Editing a nanobody against the nucleoid-associated protein FJZ97_02350

The starting design was a 121-residue nanobody, modelled with all three CDRs against FJZ97_02350, a nucleoid-associated protein from a Chloroflexota bacterium. All structures here came from modelling, and the effects on binding were predicted from those interfaces, never measured.

Target (possibly one domain of the protein): MLSQVQRMQAELAQAQADLADQTIEASAGGGAVKVVMTGTQECRSITIDPGLLQSGDTGMVQDLVLLAVNQAIRDSQLLAARRLGPLTGGLAP

Starting nanobody: QVQLVESGGGLVQPGGSLRLSCAASGITFSRYIVGWYRQAPGKQRELVARSVTASAIAYADSVKGRFTISRDNDKSTVYLQMNSLKPEDTAVYYCNIGDIYAANEEEDQSWGQGTQVTVSS

This is the structural model for those sequences.
Amino acid sequence: MLSQVQRMQAELAQAQADLADQTIEASAGGGAVKVVMTGTQECRSITIDPGLLQSGDTGMVQDLVLLAVNQAIRDSQLLAARRLGPLTGGLAP
Amino acid sequence: QVQLVESGGGLVQPGGSLRLSCAASGITFSRYIVGWYRQAPGKQRELVARSVTASAIAYADSVKGRFTISRDNDKSTVYLQMNSLKPEDTAVYYCNIGDIYAANEEEDQSWGQGTQVTVSS
């Protein structure tokens, strides 16, 4: 009983370590903004097409960055849910 | 509802040029991503060129330097100038338009019916 708890804790720790090394890429504006994020929601990069910046429309750039970041968060949450589902009873989210 | 009509396809010799046009009705172009895709027989549809703004443009590697996308917002028309055409460019070319702010870009796109481009001697 105590060893089963310790095994579960070790498996969860390994899953979190694995998720920290897995990435997803989300985009907005037809790929003009791209965000790379880990399964633990660490943002690794944001890429903005220089031509988008040349438009002079700061509001559009901000809106597209928000869309891409929020999508990356959702995709990161889905990645984590799929990795952790087997450890919490095998149900997908 | 957006309707897209492509034109300008045809038969052309290698090294030749064609200009494709896509007229959109029912929209103002300024908030739309416009693009061209192509599909050869037995292959998946692939991106050729995409214009997010007049200055934010992406091309497939296979067409860079040969193809130029442009748009005329007043006429709601997008163009693809294709120069130095190769037999490998033979495909049905599709016009595509989507709202720049669409939450699900894959499901919120409008497509034209396609225009055939054949590059053959």
């Amino acid at each position: 009983m105590l060893s089963q708890v310790q095994r579960m804790q070790a498996e969860l720790a390994q899953a979190q370590a694995d998720l920290a090394d897995q990435t997803i890429e989300a985009s907005a504006g037809g790929g003009a903004v791209k965000v790379v994020m880990t399964g633990t929601q660490e943002c690794r990069s944001i890429t903005i097409d220089p031509g988008l910046l040349q438009s002079g429309d700061t509001g559009m750039v901000q809106d597209l960055v928000l869309l891409a970041v929020n999508q990356a968060i959702r995709d990161s949450q889905l990645l984590a849910a799929r990795r952790l589902g087997p450890l919490t009873g095998g149900l997908a989210p | 509802q957006v309707q897209l009509v492509e034109s300008g396809g045809g038969l052309v010799q290698p090294g030749g040029s064609l200009r494709l046009s896509c007229a959109a009705s029912g929209i103002t172009f300024s908030r739309y991503i416009v693009g061209w895709y192509r599909q050869a027989p037995g292959k998946q549809r692939e991106l050729v060129a995409r214009s997010v703004t007049a200055s934010a443009i992406a091309y497939a590697d296979s067409v860079k330097g040969r193809f130029t996308i442009s748009r005329d917002n007043d006429k709601s028309t997008v163009y693809l100038q294709m120069n130095s055409l190769k037999p490998e460019d033979t495909a049905v070319y599709y016009c595509n338009i989507g709202d720049i702010y669409a939450a699900n870009e894959e499901e919120d796109q409008s497509w034209g019916q396609g225009t055939q481009v054949t590059v053959s001697s």

Numbering is sequential along each chain, without an antibody scheme. The binder's Ile33 (CDR1), Arg50 and Val52 (CDR2) gathered around a glycine-rich target loop, with Arg50 hydrogen-bonded to the target's Gly30 backbone. Its Ser55 and Ala56 met a short target helix at Gly51 and Leu52. In CDR3, Ile100 and Tyr101 covered a helical patch formed by the target's Met60, Asp63 and Leu64.

1. Carrying S55G/I57D in CDR2, the binder was predicted to hold the target more weakly than the starting design did. Its Ser55 had hydrogen-bonded to the target's Gly51 backbone, while Ile57 had no lasting contact. The mutant could not be placed reliably, but losing that hydroxyl or adding a charge near the target's Asp49 may have hurt.

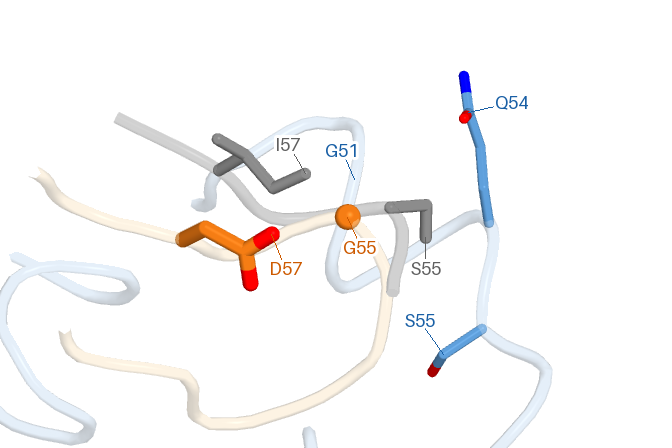
S55G/I57D by target Gly51, Gln54 and Ser55, with old side chains gray, new ones orange and target residues blue. Only one of the repeated predictions is pictured each time, with dashes for its possible hydrogen bonds; some don't hold up in repeat predictions, and the text doesn't count them.

2. Predicted affinity after I100V/Y101N stood below that of the starting design, still the best so far. Both original CDR3 side chains had covered the target's Met60 and Leu64. The new pose was uncertain, but a shorter branch and a small polar amide probably offered this greasy patch too little.

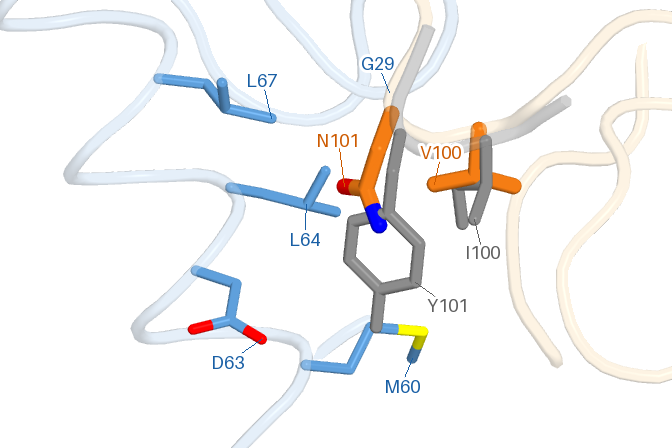
I100V/Y101N on the earlier pose, by target Met60, Asp63, Leu64 and Leu67.

3. G98P/A103V, in CDR3, rendered the binder more potent in the prediction, and both edits were kept. Pro98 met the target's Gly30, where glycine had made no lasting contact. Val103 settled against the target's Leu67 and Gln71, whereas alanine had only grazed Gln71. The pose also shifted: the binder's Arg50 gained the target's Gly31, Ala32 and Asp49, while its Val52 contacts and Ser55 hydrogen bond went. A stiffer loop and extra nonpolar surface may both have helped.

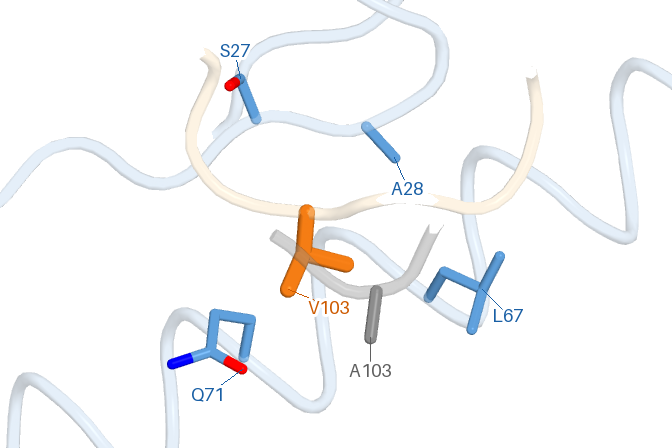
A103V by target Ser27, Ala28, Leu67 and Gln71, with the old binder on the new pose.

4. If Y101K/E105R were made, binding would probably be badly compromised relative to the best design so far. The binder's Tyr101 had rested on the target's Leu64 and Leu67, while Glu105 only brushed the target's Ser27. No dependable pose emerged, though a charged lysine seems a poor replacement for a ring lying on leucines.

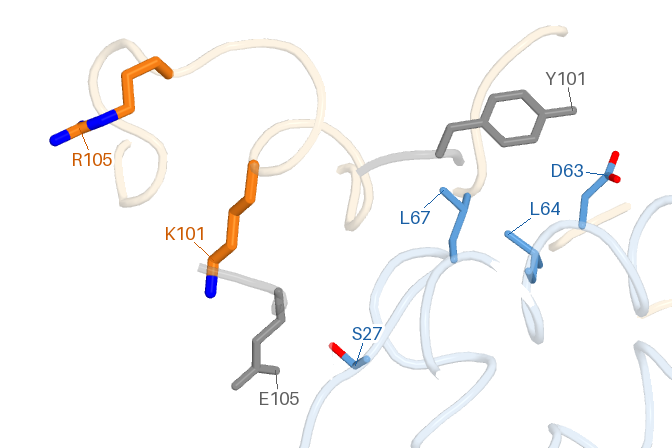
Y101K/E105R on the earlier pose, by target Ser27, Asp63, Leu64 and Leu67.

5. Carrying R50K/Y101F, the binder formed a weaker predicted interaction than the best design so far. Its Arg50 had combined a hydrogen bond to the target's Gly30 backbone with a salt bridge to Asp49. Lysine keeps the charge but lacks the broad guanidinium that can serve both partners, and phenylalanine drops Tyr101's hydroxyl. With the pose unresolved, either could have mattered.

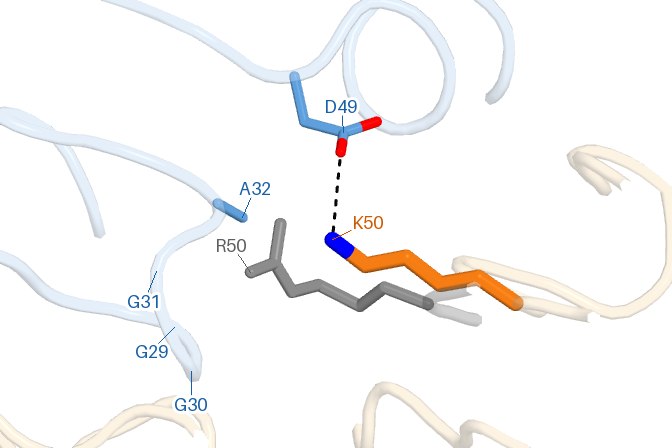
R50K beside the target's Gly29 to Ala32 and Asp49.

6. Computed affinity after R50K/Y101A stood far below that of the best design so far, again without a trustworthy pose. This differed from the previous mutant only in having alanine for phenylalanine, so the steeper fall suggested that a ring over the target's leucines was worth having.

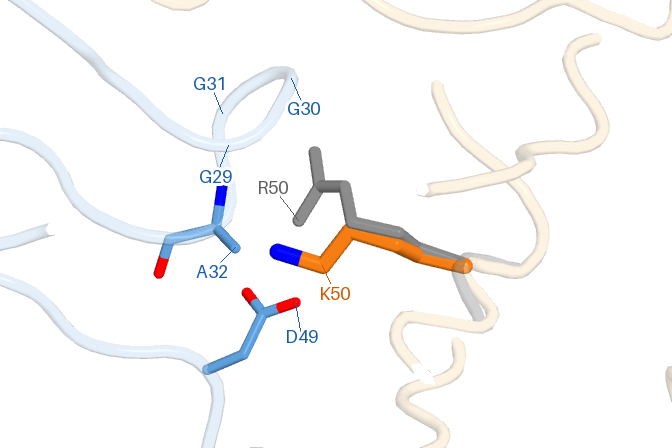
R50K on the earlier pose, by target Gly29 to Ala32 and Asp49.

7. V103Y/E105H was predicted to make the binder much less potent. Its Val103 had fitted against the target's Leu67 and Gln71, and Glu105 was peripheral. Tyrosine may have been too bulky for valine's spot, though the model gave no firm placement to check.

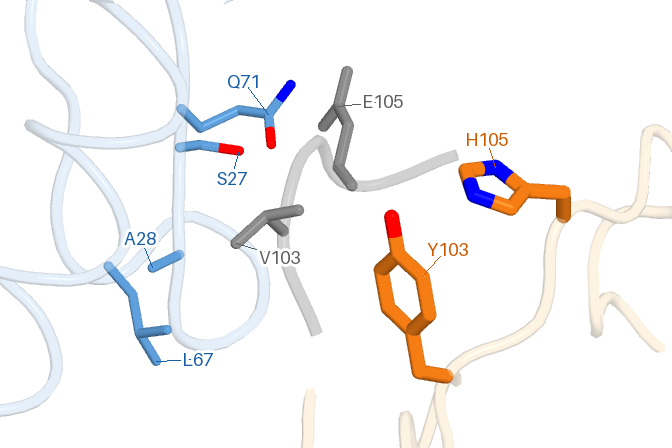
V103Y/E105H on the earlier pose, by target Ser27, Ala28, Leu67 and Gln71.

8. If I33A/I57L were made, binding would probably improve, so this mutant became the best design so far. Ala33 only skimmed the target's Gly29, which isoleucine had pressed against. Leu57 made a backbone hydrogen bond with the target's Gly51, previously just brushed, while the binder's Ala102 lost one with Gly29. Less bulk beside the loop may have helped, but these traded contacts did not clearly explain the gain.

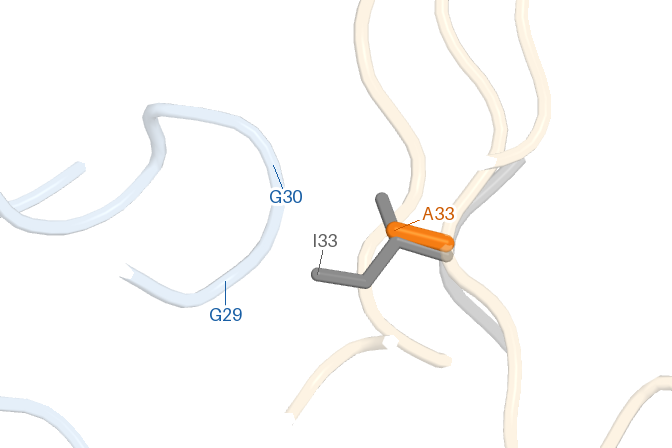
I33A next to the target's Gly29 and Gly30.

9. Carrying V34A/A58N, the binder formed a stronger predicted interaction, and both edits stayed. Position 34 in CDR1 had no steady target contact before or after. In CDR2, Asn58 kept alanine's contact with the target's Asp49 and added a hydrogen bond. An amide suits a carboxylate, although an indirect effect of Ala34 was also possible.

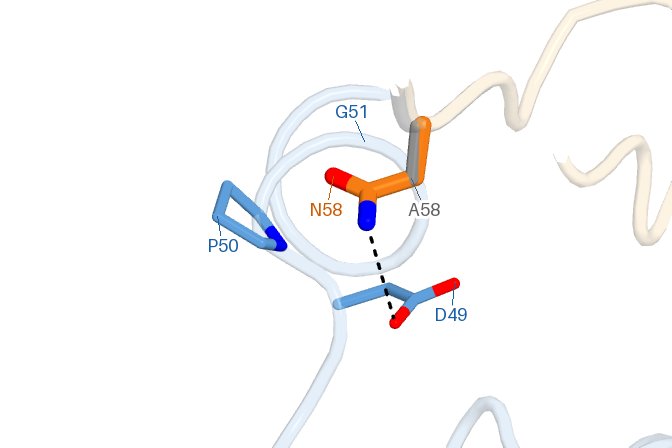
A58N near the target's Asp49, Pro50 and Gly51.

10. Predicted affinity after P98L/Y101K stood far below that of the best design so far. The binder gave up both the rigid proline on the target's Gly30 and the ring on Leu64 and Leu67. Its placement was unclear, but the result echoed the earlier mutant with Lys101.

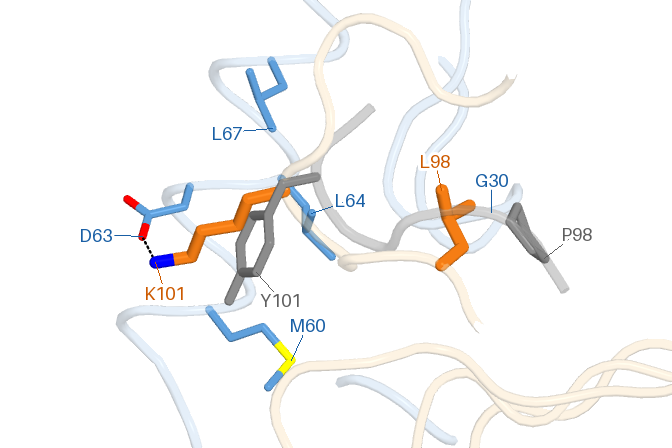
P98L/Y101K by target Gly30, Met60, Asp63, Leu64 and Leu67.

11. A56S/Y101L left the binder far less potent in the model. Ser56 kept alanine's contact with the target's Leu52 and added a hydrogen bond to its backbone. Leu101, however, reached only the target's Leu67, losing Leu64. Hydrophobicity alone apparently could not replace the ring's breadth.

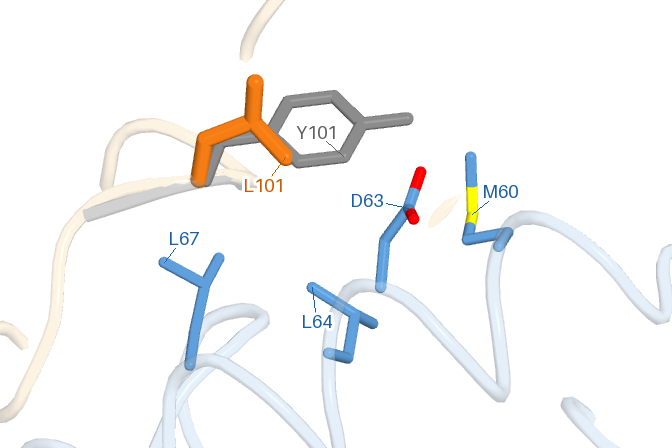
Y101L by target Met60, Asp63, Leu64 and Leu67.

12. If N58K/D108Y were made, binding would probably suffer severely. The binder's Asn58 had hydrogen-bonded to the target's Asp49, and Asp108 in CDR3 had no regular partner. Lysine might seem a natural match for aspartate, but it could have crowded the binder's Arg50. Without a reliable pose, the cause stayed open.

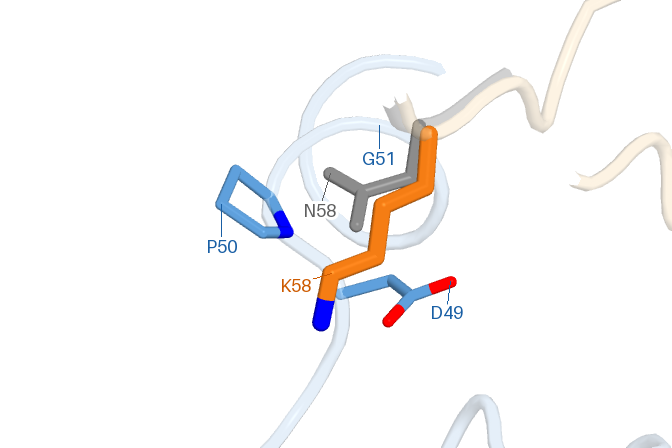
N58K on the earlier pose, by target Asp49, Pro50 and Gly51.

13. Carrying P98L/V103P, the binder formed a much weaker predicted interaction than the best design so far. Leu98 hardly reached the target's Gly30, and Pro103 lost the target's Leu67 and merely grazed Gln71. The pose shifted, restoring some starting contacts of the binder's Val52 and Ser55 while pulling Arg50 off the target's Gly31 and Ala32. Moving the proline probably reshaped CDR3 and undid much of mutant 3's fit.

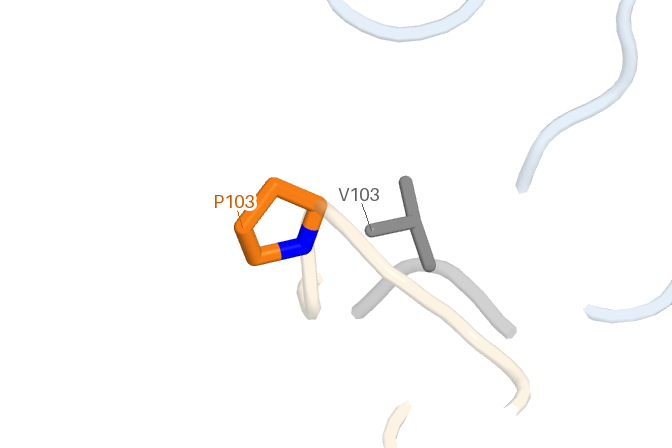
V103P, with the old binder laid onto the new pose.

14. Computed affinity after L57I/P98Y stood far below that of the best design so far. The binder's Leu57 by then only brushed the target's Gly51, whereas Pro98 sat against Gly30. The pose was indeterminate, but a large ring replacing a compact, rigid residue seemed the likelier cause.

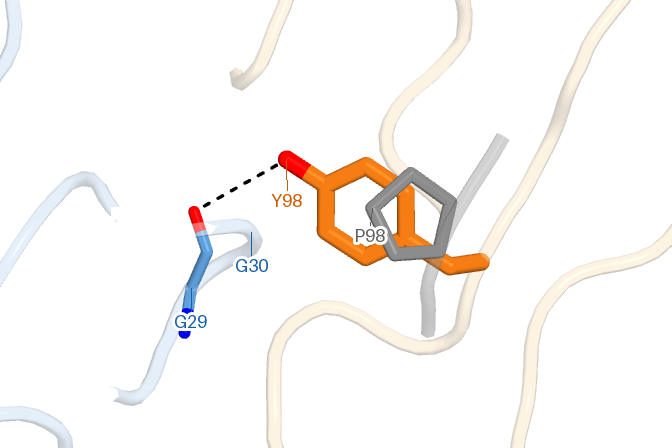
P98Y beside the target's Gly29 and Gly30.

15. I100H/A102T was predicted to render the binder far less potent. His100 kept the backbone hydrogen bond to the target's Gly29 but touched Met60 in place of Leu64. Thr102, like alanine, only skimmed the target's Ser27 to Gly29. The more polar imidazole probably served the hydrophobic patch less well than isoleucine.

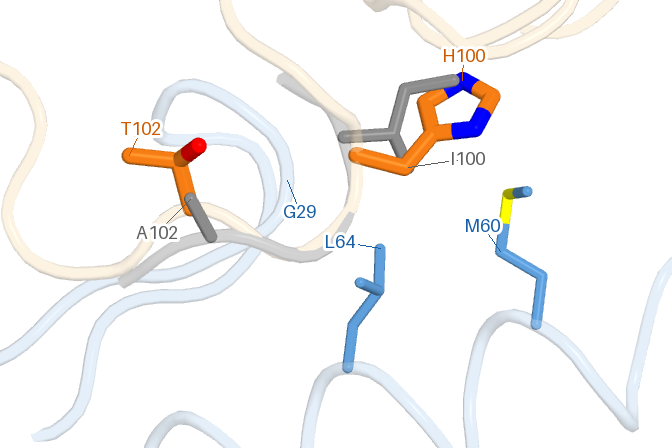
I100H/A102T by target Gly29, Met60 and Leu64.

16. If D99P/E105M were made, binding would probably improve, and both edits were carried forward. Pro99 lost aspartate's faint contact with the target's Gly30, and Met105 just brushed the target's Ser27. The gains came nearby: the binder's Ile100 and Tyr101 reached the target's Met60, and Tyr101 also met Asp63. Proline may have braced CDR3, and shedding negative charge may have suited this acidic site.

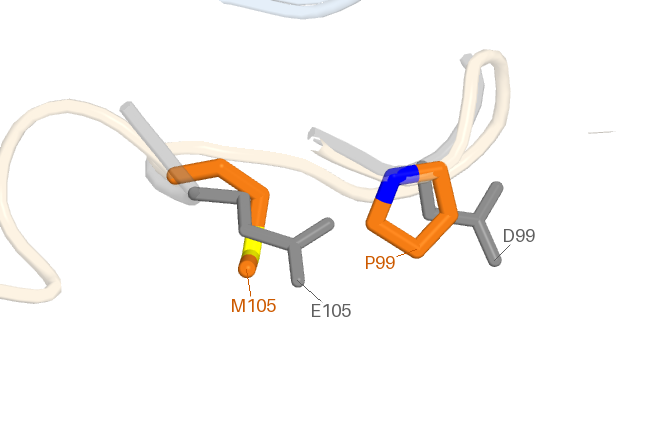
The binder's D99P/E105M edits in close-up.

17. Carrying R50Y/Y101F, the binder formed a far weaker predicted interaction than the best design so far. Tyr50 hydrogen-bonded to the target's Gly29 and Gly30 backbone but lost arginine's packing and its salt bridge to Asp49. Phe101 stayed on the target's hydrophobic patch but lost Asp63, and the binder's Thr53 and Ile100 left Met60. Backbone hydrogen bonds alone seemed unable to replace arginine.

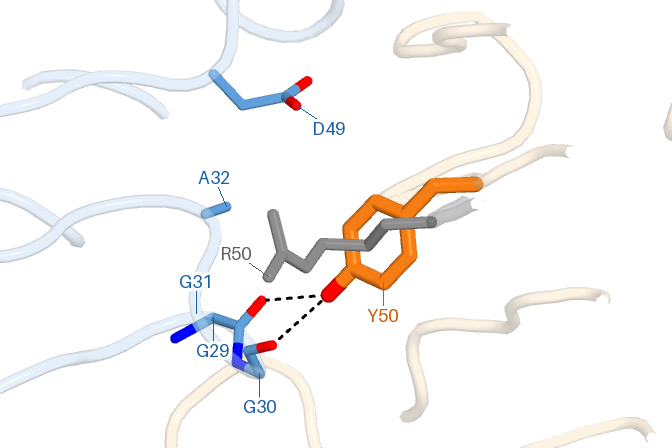
R50Y beside the target's Gly29 to Ala32 and Asp49.

18. Predicted affinity after L57I/N58A stood about level with that of the best design so far, which was retained. Ile57 grazed the target's Gly51 as leucine had, and Ala58 still touched the target's Asp49 without the hydrogen bond. That bond therefore looked dispensable, so the gains in mutants 8 and 9 may have owed more to their CDR1 edits.

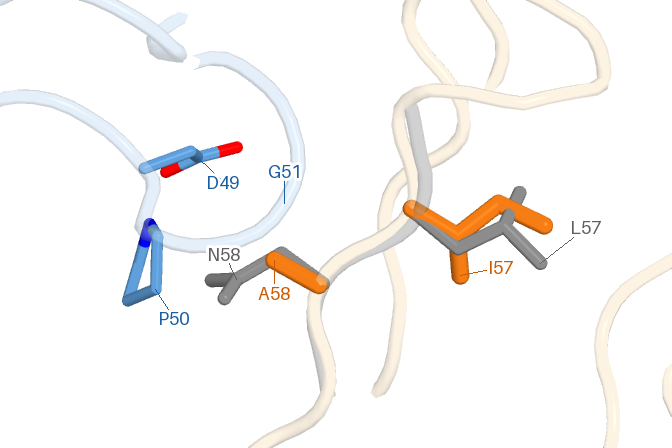
L57I/N58A near the target's Asp49, Pro50 and Gly51.

19. L57I/I100D rendered the binder much less potent in the prediction, with no credible pose. Its Ile100 had lain on the target's Met60 and Leu64. Since Ile57 was tolerated in the previous mutant, the likely problem was a carboxylate on that nonpolar patch, near the target's Asp63.

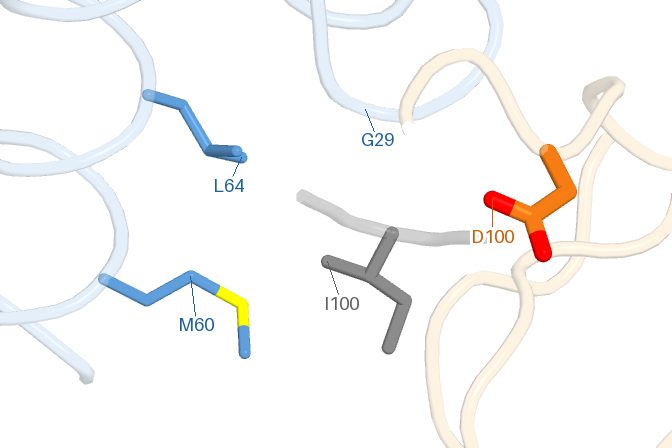
I100D on the earlier pose, by target Gly29, Met60 and Leu64.

The best design overall was mutant 16, carrying I33A/V34A/I57L/A58N/G98P/D99P/A103V/E105M. It had a confidently modelled interface and was predicted to bind far better than the start.

Final nanobody: QVQLVESGGGLVQPGGSLRLSCAASGITFSRYAAGWYRQAPGKQRELVARSVTASALNYADSVKGRFTISRDNDKSTVYLQMNSLKPEDTAVYYCNIPPIYAVNMEEDQSWGQGTQVTVSS

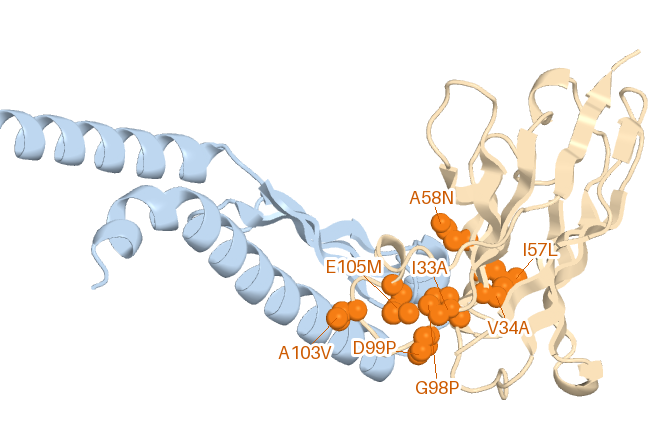
The final complex, with the target pale blue, the binder pale orange and changed side chains as orange spheres.

For this target, the predictions favored hydrophobic CDR3 side chains along the helical face: isoleucine at 100 on the target's Met60 and Leu64, tyrosine at 101 spanning Met60 to Leu67, and a compact valine at 103 on Leu67 and Gln71. They also favored arginine at binder position 50, linking the target's glycine loop to Asp49, along with prolines at 98 and 99 and alanines at 33 and 34. Polar contacts completed the final model, from the binder's framework Tyr37 to the target's Gly30, Asn104 to Ser27 and Asp75, and Glu106 to Ser27 and Gly31, though none was tested by an edit.

Binder positions 57 and 58 tolerated modest swaps. The predictions disfavored replacing Arg50 or Pro98, putting smaller, more polar or charged residues at 100 or 101, and using tyrosine or proline at 103. Because edits always came in pairs, these preferences for single positions remain inferences.